User: The target is a GW domain of the bifunctional autolysin from Staphylococcus aureus, and the binder is an antibody Fv.

Target sequence: TTQTVSKIAQVKPNNTGIRASVYEKTAKNGAKYADRTFYVTKERAHGNETYVLLNNTSHNIPLGWFNVKDLNVQNL

Starting design: VH: QVQLVQSGAEVKKPGASVKVSCKAFGYTFTDYEMHWVRQAPGQGLEWVGWINPNSGDTRYAQKFQGRVTMTRDTSISTAYMELSRLRSDDTAVYYCARNNRYKWNNFDSWGQGTMVTVSS VL: DIQMTQSPSSVSASVGDRVTIACQASQYVLIVVNWYQQRPGKAPQLLIYAASNLQSGVPSRFSGSGSGTDFTLTINSLQPEDFATYYCQQSHGYPWTFGGGTKLEIK

A model of the two together, with the target as the first chain:
């Protein structure tokens, strides 16, 4: 189930995918987000993986879902 | 052990150019951005810009745009910063610093610094 | 540009004292603030990254905290080698910017 969280994530360089929903089979290219840091508002297991919803820093506007393997994540 | 070794001190006249080198040891040169930071005598630290050694992509602070060129030679693991049309207020120690982009973007290794003096 | 305002600009303290240095960002930088120590005549060295993470090899008397715009570096039980200049730095947005520095001197 989806959990509301308050965390910070940095997107690691290379091979980063972004999804509109955890149910999308294929992630879109997320390379433009590499090295950048975002607010995390949601966290959800799906299959054998964990996804988090990244938001824009200043606006609480969702960007999309990222696999935690592509991120450094740290609590606020 | 990560080490960054910079070229020696330079004395230049106003209007000249200077090219500072930074040779990297102990890590895969192309995996990490190389940044340049300067420090005028008795002053704080000022970010100049960076180069991605893998792609050659650069980004410069606006105040240096048009005067600075950052390049690299991956065959010898060396980054370069060239600053043109030098002025007396460009007198500073110039540092290269490796950005650890894999752990929250920080300068975890610094060169020893290169003093560039611009005087008539 | 994101300005980093560091205070105080200098502090005089004795060995064994506790010192706190503040850094304020002009815009939200989340947690992406690093702290560096610079001894006279030397290159800066990383102490703390991402607000609160101690760099490998840095003594545990150094600690960092903060998020958003307000950050602190704390040095517990000052040692003679800690007398240096300290800089905060944000790596959240380009251009990356440093605080003006805090010179820590022996009283």
């Amino acid at each position: 189930t989806t959990q509301t969280v308050s965390k910070i994530a940095q997107v690691k360089p290379n091979n980063t995918g972004i999804r509109a929903s955890v149910y999308e089979k294929t992630a879109k290219n997320g390379a433009k987000y590499a090295d950048r840091t975002f607010y995390v508002t949601k966290e959800r297991a799906h299959g054998n993986e964990t996804y988090v919803l990244l938001n824009n820093t200043s606006h609480n506007i969702p960007l999309g879902w990222f696999n935690v393997k592509d991120l450094n994540v740290q609590n606020l | 052990q990560v080490q960054l070794v910079q070229s020696g001190a330079e004395v230049k006249k106003p209007g000249a150019s200077v090219k500072v080198s930074c040779k990297a040891f102990g890590y895969t040169f192309t995996d990490y951005e190389m940044h340049w930071v300067r420090q005028a005598p008795g002053q704080g630290l000022e970010w100049v810009g960076w180069i991605n050694p893998n792609s050659g992509d650069t980004r410069y602070a606006q105040k240096f745009q048009g005067r600075v060129t950052m390049t690299r030679d991956t065959s010898i693991s060396t980054a370069y910063m060239e600053l043109s049309r030098l002025r007396s207020d460009d007198t500073a120690v110039y540092y290269c610093a490796r950005n650890n982009r894999y752990k929250w973007n920080n300068f975890d290794s610094w060169g020893q610094g290169t003093m560039v003096t611009v005087s008539s | 540009d994101i300005q980093m305002t560091q205070s105080p600009s200098s502090v005089s303290a004795s060995v064994g004292d506790r010192v706190t240095i503040a850094c304020q960002a002009s815009q939200y930088v989340l947690i992406v603030v690093n702290w560096y120590q610079q001894r006279p005549g030397k290159a800066p060295q990383l102490l703390i990254y991402a607000a609160s993470n101690l760099q490998s090899g840095v003594p545990s008397r150094f600690s960092g905290s903060g998020s958003g715009t307000d950050f602190t570096l704390t040095i517990n039980s000052l040692q003679p080698e800690d007398f240096a200049t300290y800089y905060c730095q944000q790596s959240h947005g380009y251009p990356w910017t440093f605080g003006g520095g805090t010179k820590l001197e022996i009283k």

What does the site look like?

Model: It is mostly strand, including target I8, Q10, D35, T37, N72 and Q74, with loop residues such as P13 and T57 alongside. The structures and binding effects here are all computational predictions, not experimental measurements. Numbering is sequential along each chain, not by an antibody scheme. Each variant is built on and compared with the best design so far, called the reference.

User: Heavy-chain F107, in CDR-H3, has no steady target contact. Does F107L tend to improve or spoil binding?

Model: Neither, in the predictions, so the reference stands. Leucine also makes no steady contact, which may explain the tolerance, although light-chain Y28 gains contact with target Y39.

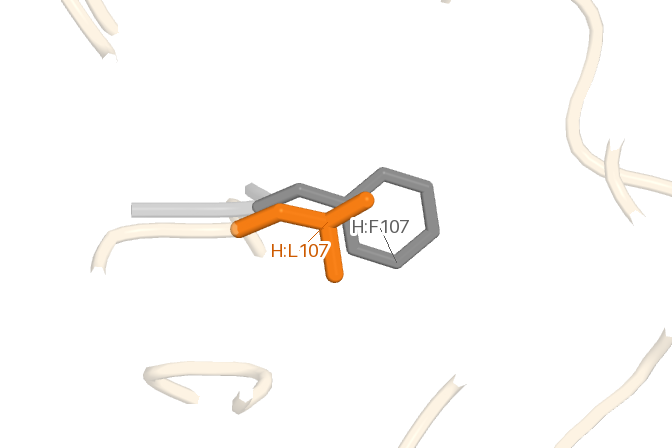
Heavy-chain F107L, old side chain gray and new orange, with no target residue (blue in close-ups) near enough to draw. Each close-up shows one of several predicted models, with close polar atoms joined by dashes; only those that persist from model to model count as bonds in the text.

User: Heavy-chain R101, in CDR-H3, lies against target P13, salt-bridges D35 and has a backbone hydrogen bond to Q10. Light-chain A50, in CDR-L2, has one to target Q74. Is heavy-chain R101Y/light-chain A50Y worth pursuing?

Model: No, predicted binding is far worse. No reliable bound arrangement emerges, and the two effects cannot be separated here.

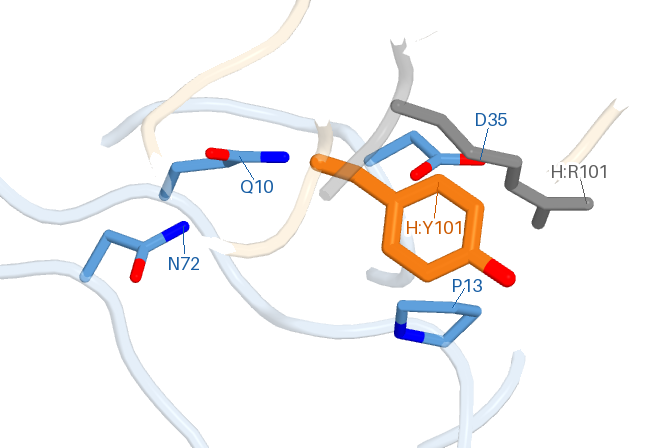
Heavy-chain R101Y beside target Q10, P13, D35 and N72.

User: Heavy-chain E33, in CDR-H1, sits near the like charge of target D35. In CDR-H3, K103 grazes target Q10 and N72, and heavy-chain N105 hydrogen-bonds to the backbone of target D35. Does heavy-chain E33K/K103N/N105Y retain, exceed or fall short of the reference's binding?

Model: It is predicted to fall far short. The antibody's placement is too uncertain to show why.

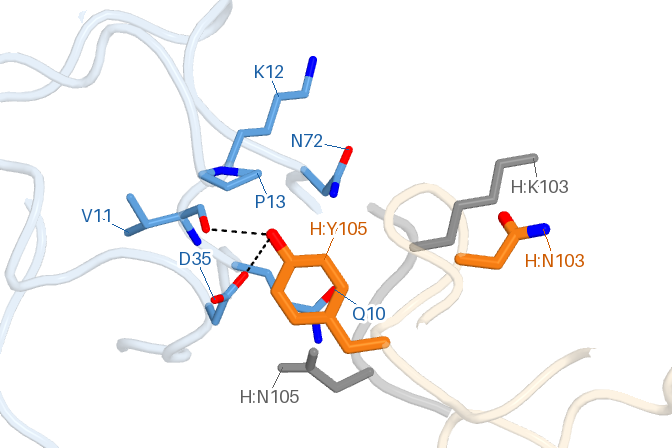
Heavy-chain K103N/N105Y near target Q10, P13, D35 and N72.

User: Light-chain L30, in CDR-L1, rests against target I8, T37, F38 and T57. True or false: heavy-chain E33R/K103L with light-chain L30I changes binding very little.

Model: False, though predicted binding improves only slightly. This becomes the reference. Heavy-chain R33 salt-bridges target D35, while heavy-chain L103 stays peripheral. Light-chain I30 keeps target I8 and T37, and light-chain Y28 engages target Y39. Relieving charge repulsion plausibly helps, but no substitution is isolated.

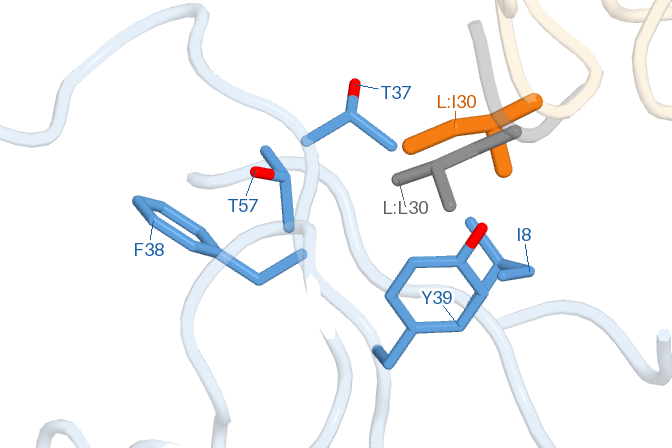
Light-chain L30I among target I8, T37, F38, Y39 and T57.

User: Heavy-chain R101 still meets target P13 and pairs with D35. Is binding lower or higher after R101Y alone?

Model: Much lower, as computed, with no dependable complex. Tyrosine replaces a flexible, positive side chain with a rigid, neutral ring, which probably suits this acidic spot poorly.

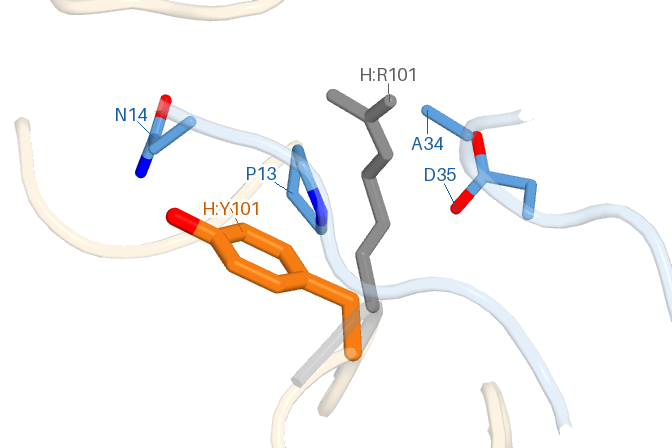
Heavy-chain R101Y beside target P13, N14, A34 and D35.

User: Light-chain A50 bonds through its backbone to target Q74. Would I regret ordering A50N?

Model: Probably; predicted binding gets worse. Asparagine hydrogen-bonds to target Q74, but CDR-H3 contacts shift. Heavy-chain L103 gains backbone bonds, while heavy-chain R101 loses its salt bridge and Y102 its hold on target P13 and N72. The larger side chain may disturb the overall fit.

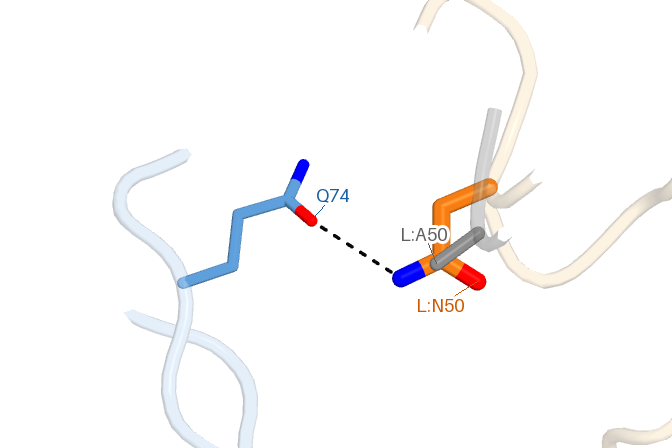
Light-chain A50N beside target Q74.

User: Heavy-chain R33 and R101 both pair with target D35, while N99 in CDR-H3 has no stable contact. Does heavy-chain R33D/N99L/R101Y tend to improve or spoil binding?

Model: It spoils predicted binding badly, leaving no trustworthy structure. R101Y could suffice, and an aspartate near target D35 may add repulsion.

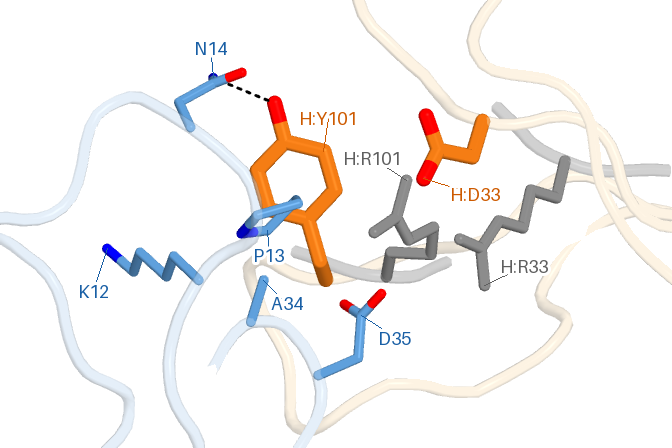
Heavy-chain R33D/R101Y near target K12, P13 and D35.

User: Heavy-chain L103 brushes target Q10 and N72, and heavy-chain N105 brushes target Q10 and D35. Is heavy-chain R101Y/L103N/N105H worth pursuing?

Model: No, it is expected to bind far worse, and its docking is uncertain. Because R101Y does that alone, this says little about the other substitutions.

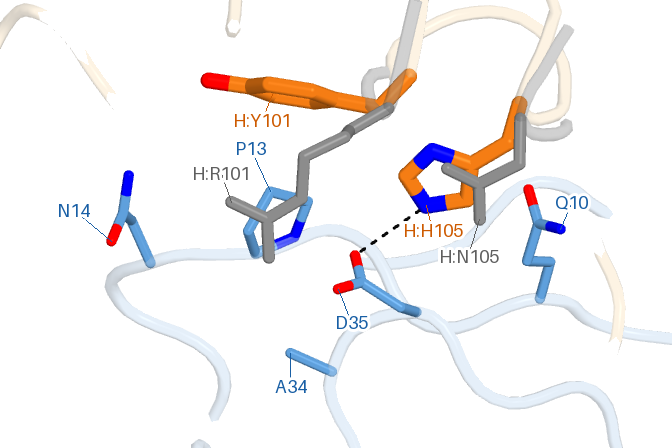
Heavy-chain R101Y/N105H near target Q10, P13 and D35.

User: Light-chain N53, in CDR-L2, hydrogen-bonds to target Q74. Determine whether N53Y retains, exceeds or falls short of the reference's binding.

Model: It falls far short in the predictions, with no clear binding mode. A bulky ring may not fit where the small amide bonds.

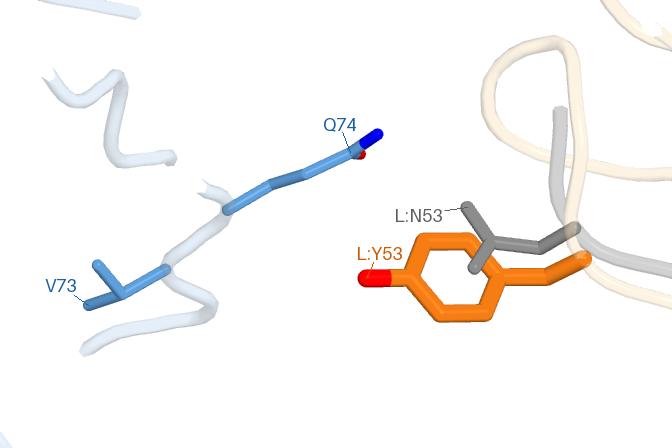
Light-chain N53Y beside target V73 and Q74.

User: True or false: heavy-chain R101Y/L103R, replacing the salt-bridging arginine and the peripheral leucine, changes binding very little.

Model: False; computed binding deteriorates sharply, and the complex is unresolved. An arginine two positions along apparently cannot stand in for the lost one.

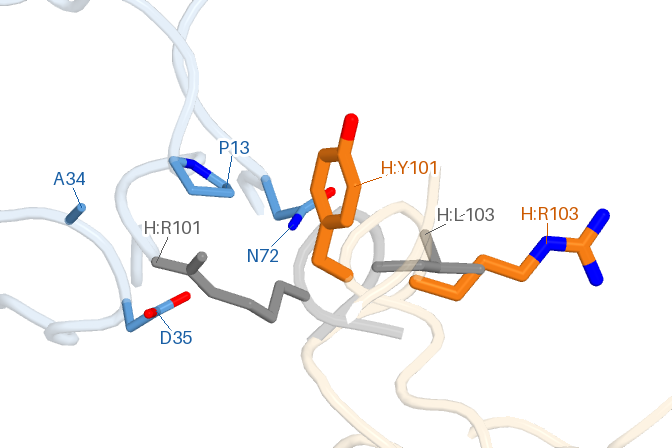
Heavy-chain R101Y/L103R near target P13, A34, D35 and N72.

User: Heavy-chain N106, in CDR-H3, has no lasting target contact. Is binding lower or higher after N106T?

Model: Higher, as predicted, and this becomes the reference. Threonine makes no steady contact either. However, heavy-chain Y102 now reaches target K12, and a backbone bond to target Q10 passes from heavy-chain W104 to N105. The branched side chain may act indirectly by shaping the loop.

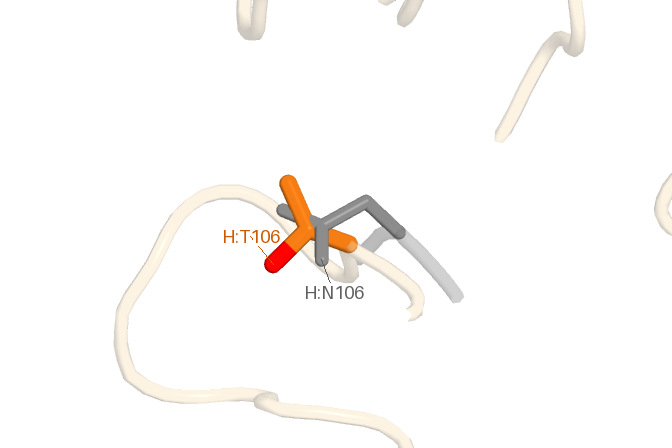
Heavy-chain N106T, with no target residue near enough to draw.

User: Light-chain I30 currently leans on target I8 and Y39. Is I30S something I'd regret ordering?

Model: No, predicted binding improves greatly, making it the reference. Serine only skims target I8 and T37, so the contacts do not explain the gain. Perhaps a small, polar residue lets CDR-L1 settle more easily.

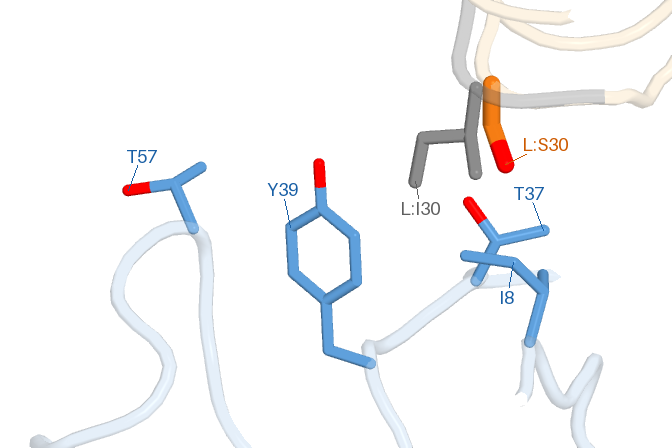
Light-chain I30S among target I8, T37, Y39 and T57.

User: Heavy-chain R101 keeps its contacts with target P13 and D35, and heavy-chain N105 now hydrogen-bonds to target Q10 and D35. Does R101E/N105Y tend to improve or spoil binding?

Model: It is predicted to spoil it severely. Glutamate still touches target P13 but cannot salt-bridge D35. Tyrosine packs against target Q10 and D35 and bonds to V11 and D35, while heavy-chain W104 and light-chain I31 lose target I8. Charge reversal is a likely cause, though it is not tested alone.

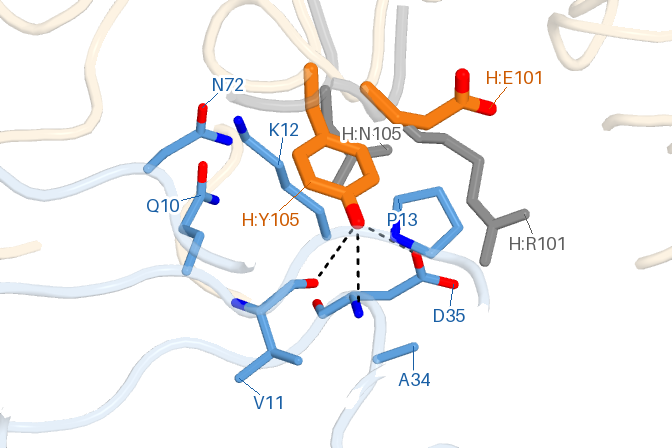
Heavy-chain R101E/N105Y near target Q10, V11, P13 and D35.

User: Heavy-chain R33 pairs with target D35, and light-chain Y28, in CDR-L1, now only grazes target I8. Is heavy-chain R33N/light-chain Y28M worth pursuing?

Model: Not for binding; the prediction is about unchanged, so the reference stays. Neither new residue holds a contact, though light-chain S91 and H92 gain backbone bonds to target Q10 and T37. This salt bridge seems dispensable, or its loss is offset.

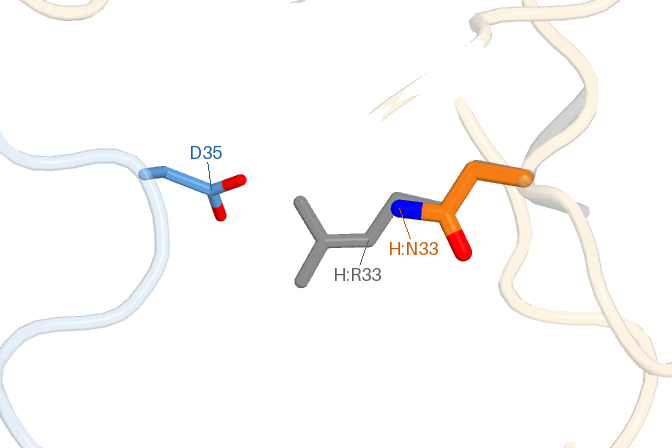
Heavy-chain R33N beside target D35.

User: Light-chain I31, in CDR-L1, sits against target I8 and Q74. Does I31Y retain, exceed or fall short of the reference's binding?

Model: Modelled binding falls far short. Tyrosine keeps both contacts and adds target L76, but heavy-chain W104 loses target I8. The ring may crowd the interface despite touching more of it.

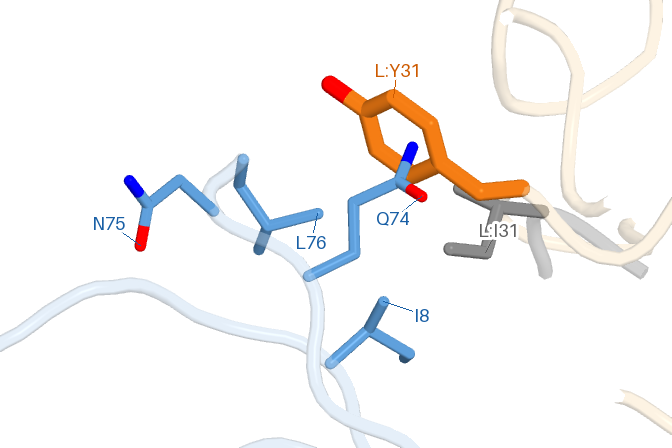
Light-chain I31Y among target I8, Q74, N75 and L76.

User: Light-chain Y28 still grazes target I8, and light-chain I31 contacts target I8 and Q74. True or false: Y28F/I31Q changes binding very little.

Model: False; predicted binding improves, and this becomes the reference. Phenylalanine rests on target Y39. Glutamine lies against target I8 and L76 and hydrogen-bonds to Q74 and the N75 backbone. Its slim, polar side chain plausibly suits this strand, but either substitution could be responsible.

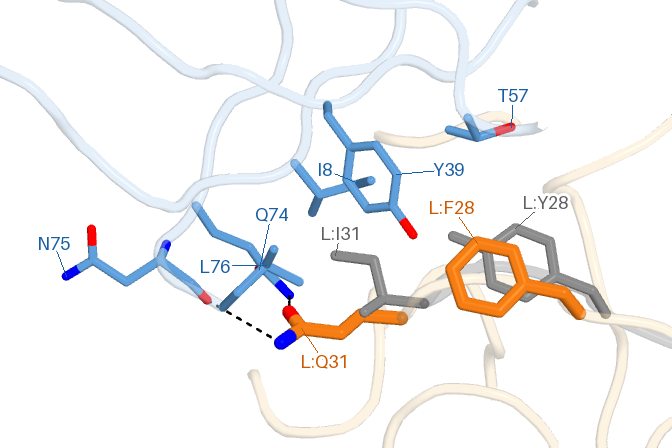
Light-chain Y28F/I31Q among target I8, Y39, Q74, N75 and L76.

User: Heavy-chain R101 holds target P13 and D35, and heavy-chain N105 bonds to target Q10 and D35. Light-chain S91, in CDR-L3, has a backbone bond to target Q10. Is binding lower or higher after heavy-chain R101K/N105H with light-chain S91H?

Model: Lower, in the predictions. Lysine bonds to target P13 and N14 and makes no salt bridge. The histidines keep contact with target Q10 and D35, but heavy-chain Y102 loses target K12 and P13. Positive charge alone may not replace arginine's geometry, although the three effects are entangled.

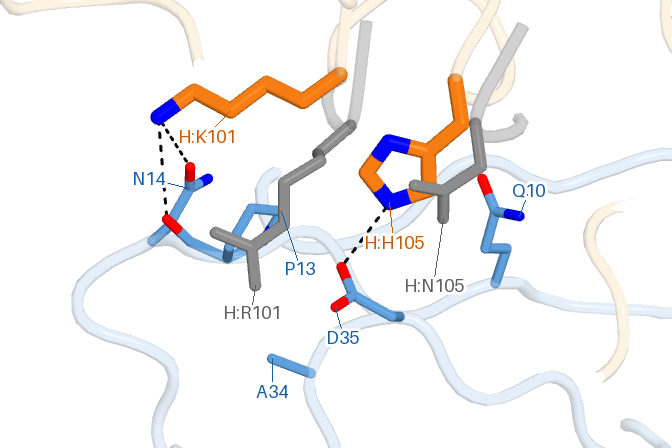
Heavy-chain R101K/N105H near target Q10, P13, N14 and D35.

User: Heavy-chain L103 only just reaches target N72. Would I regret ordering L103N?

Model: Not really; computed binding is essentially unchanged, and the reference stays. Asparagine is equally peripheral, which probably explains the tolerance.

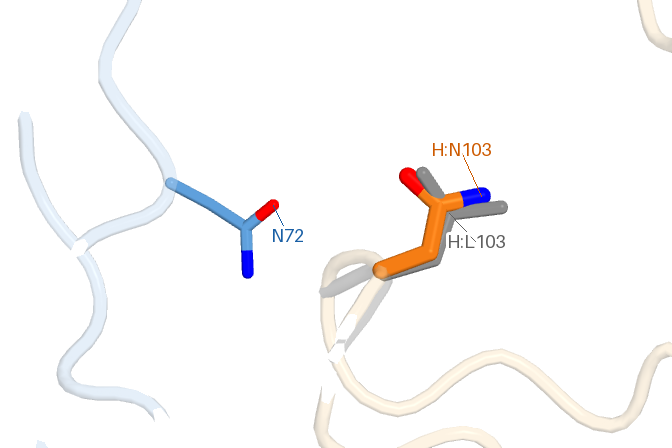
Heavy-chain L103N beside target N72.

User: Heavy-chain Y102, in CDR-H3, lies against target K12 and P13. Does Y102F tend to improve or spoil binding?

Model: It tends to spoil predicted binding. Phenylalanine keeps that packing and adds a backbone bond to target N72, while light-chain Q31 loses target I8. The hydroxyl seems to matter, but the contacts do not show why.

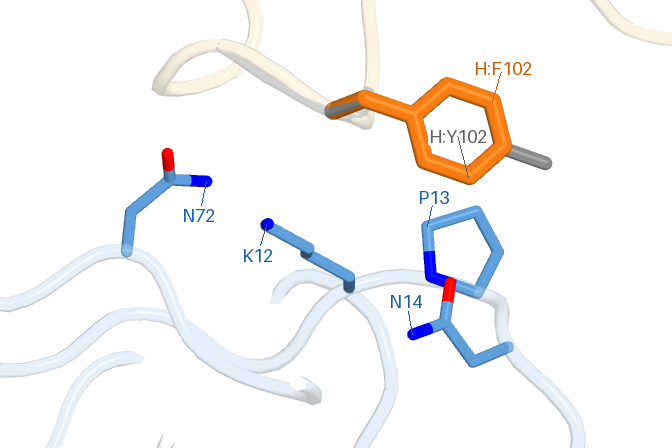
Heavy-chain Y102F near target K12, P13, N14 and N72.

User: Which design comes out best, and what does this target want from a binder?

Model: The best carries heavy-chain E33R/K103L/N106T and light-chain Y28F/L30S/I31Q. It is predicted to bind far better than the start, with a confidently modelled interface.

Final design: VH: QVQLVQSGAEVKKPGASVKVSCKAFGYTFTDYRMHWVRQAPGQGLEWVGWINPNSGDTRYAQKFQGRVTMTRDTSISTAYMELSRLRSDDTAVYYCARNNRYLWNTFDSWGQGTMVTVSS VL: DIQMTQSPSSVSASVGDRVTIACQASQFVSQVVNWYQQRPGKAPQLLIYAASNLQSGVPSRFSGSGSGTDFTLTINSLQPEDFATYYCQQSHGYPWTFGGGTKLEIK

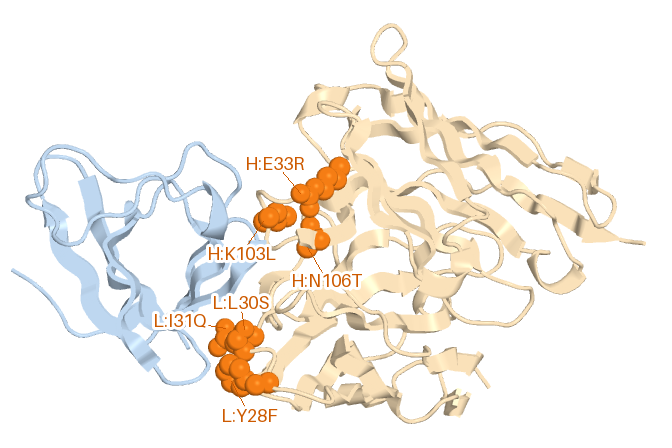
The final complex, target pale blue and binder pale orange, with side chains that differ from the start as orange spheres.

The predictions favor an interface built on CDR-H3. Heavy-chain R101 spans target P13 and D35, heavy-chain Y102 covers target K12 and P13, and the small amide of heavy-chain N105 bonds to target Q10 and D35. Heavy-chain W104 lies across target I8 to Q10 and N72 to Q74, though its importance is inferred from contacts alone. Threonine is favored at heavy-chain 106, while 103 accepts leucine or asparagine and 33 appears to accept arginine or asparagine.

On the light chain, they favor small serine at 30, phenylalanine at 28 paired with glutamine at 31, and compact A50 and N53 facing target Q74. They disfavor tyrosine at light-chain 31 or 53, removing the hydroxyl of heavy-chain Y102, replacing heavy-chain R101 and, more tentatively, placing acidic side chains near target D35.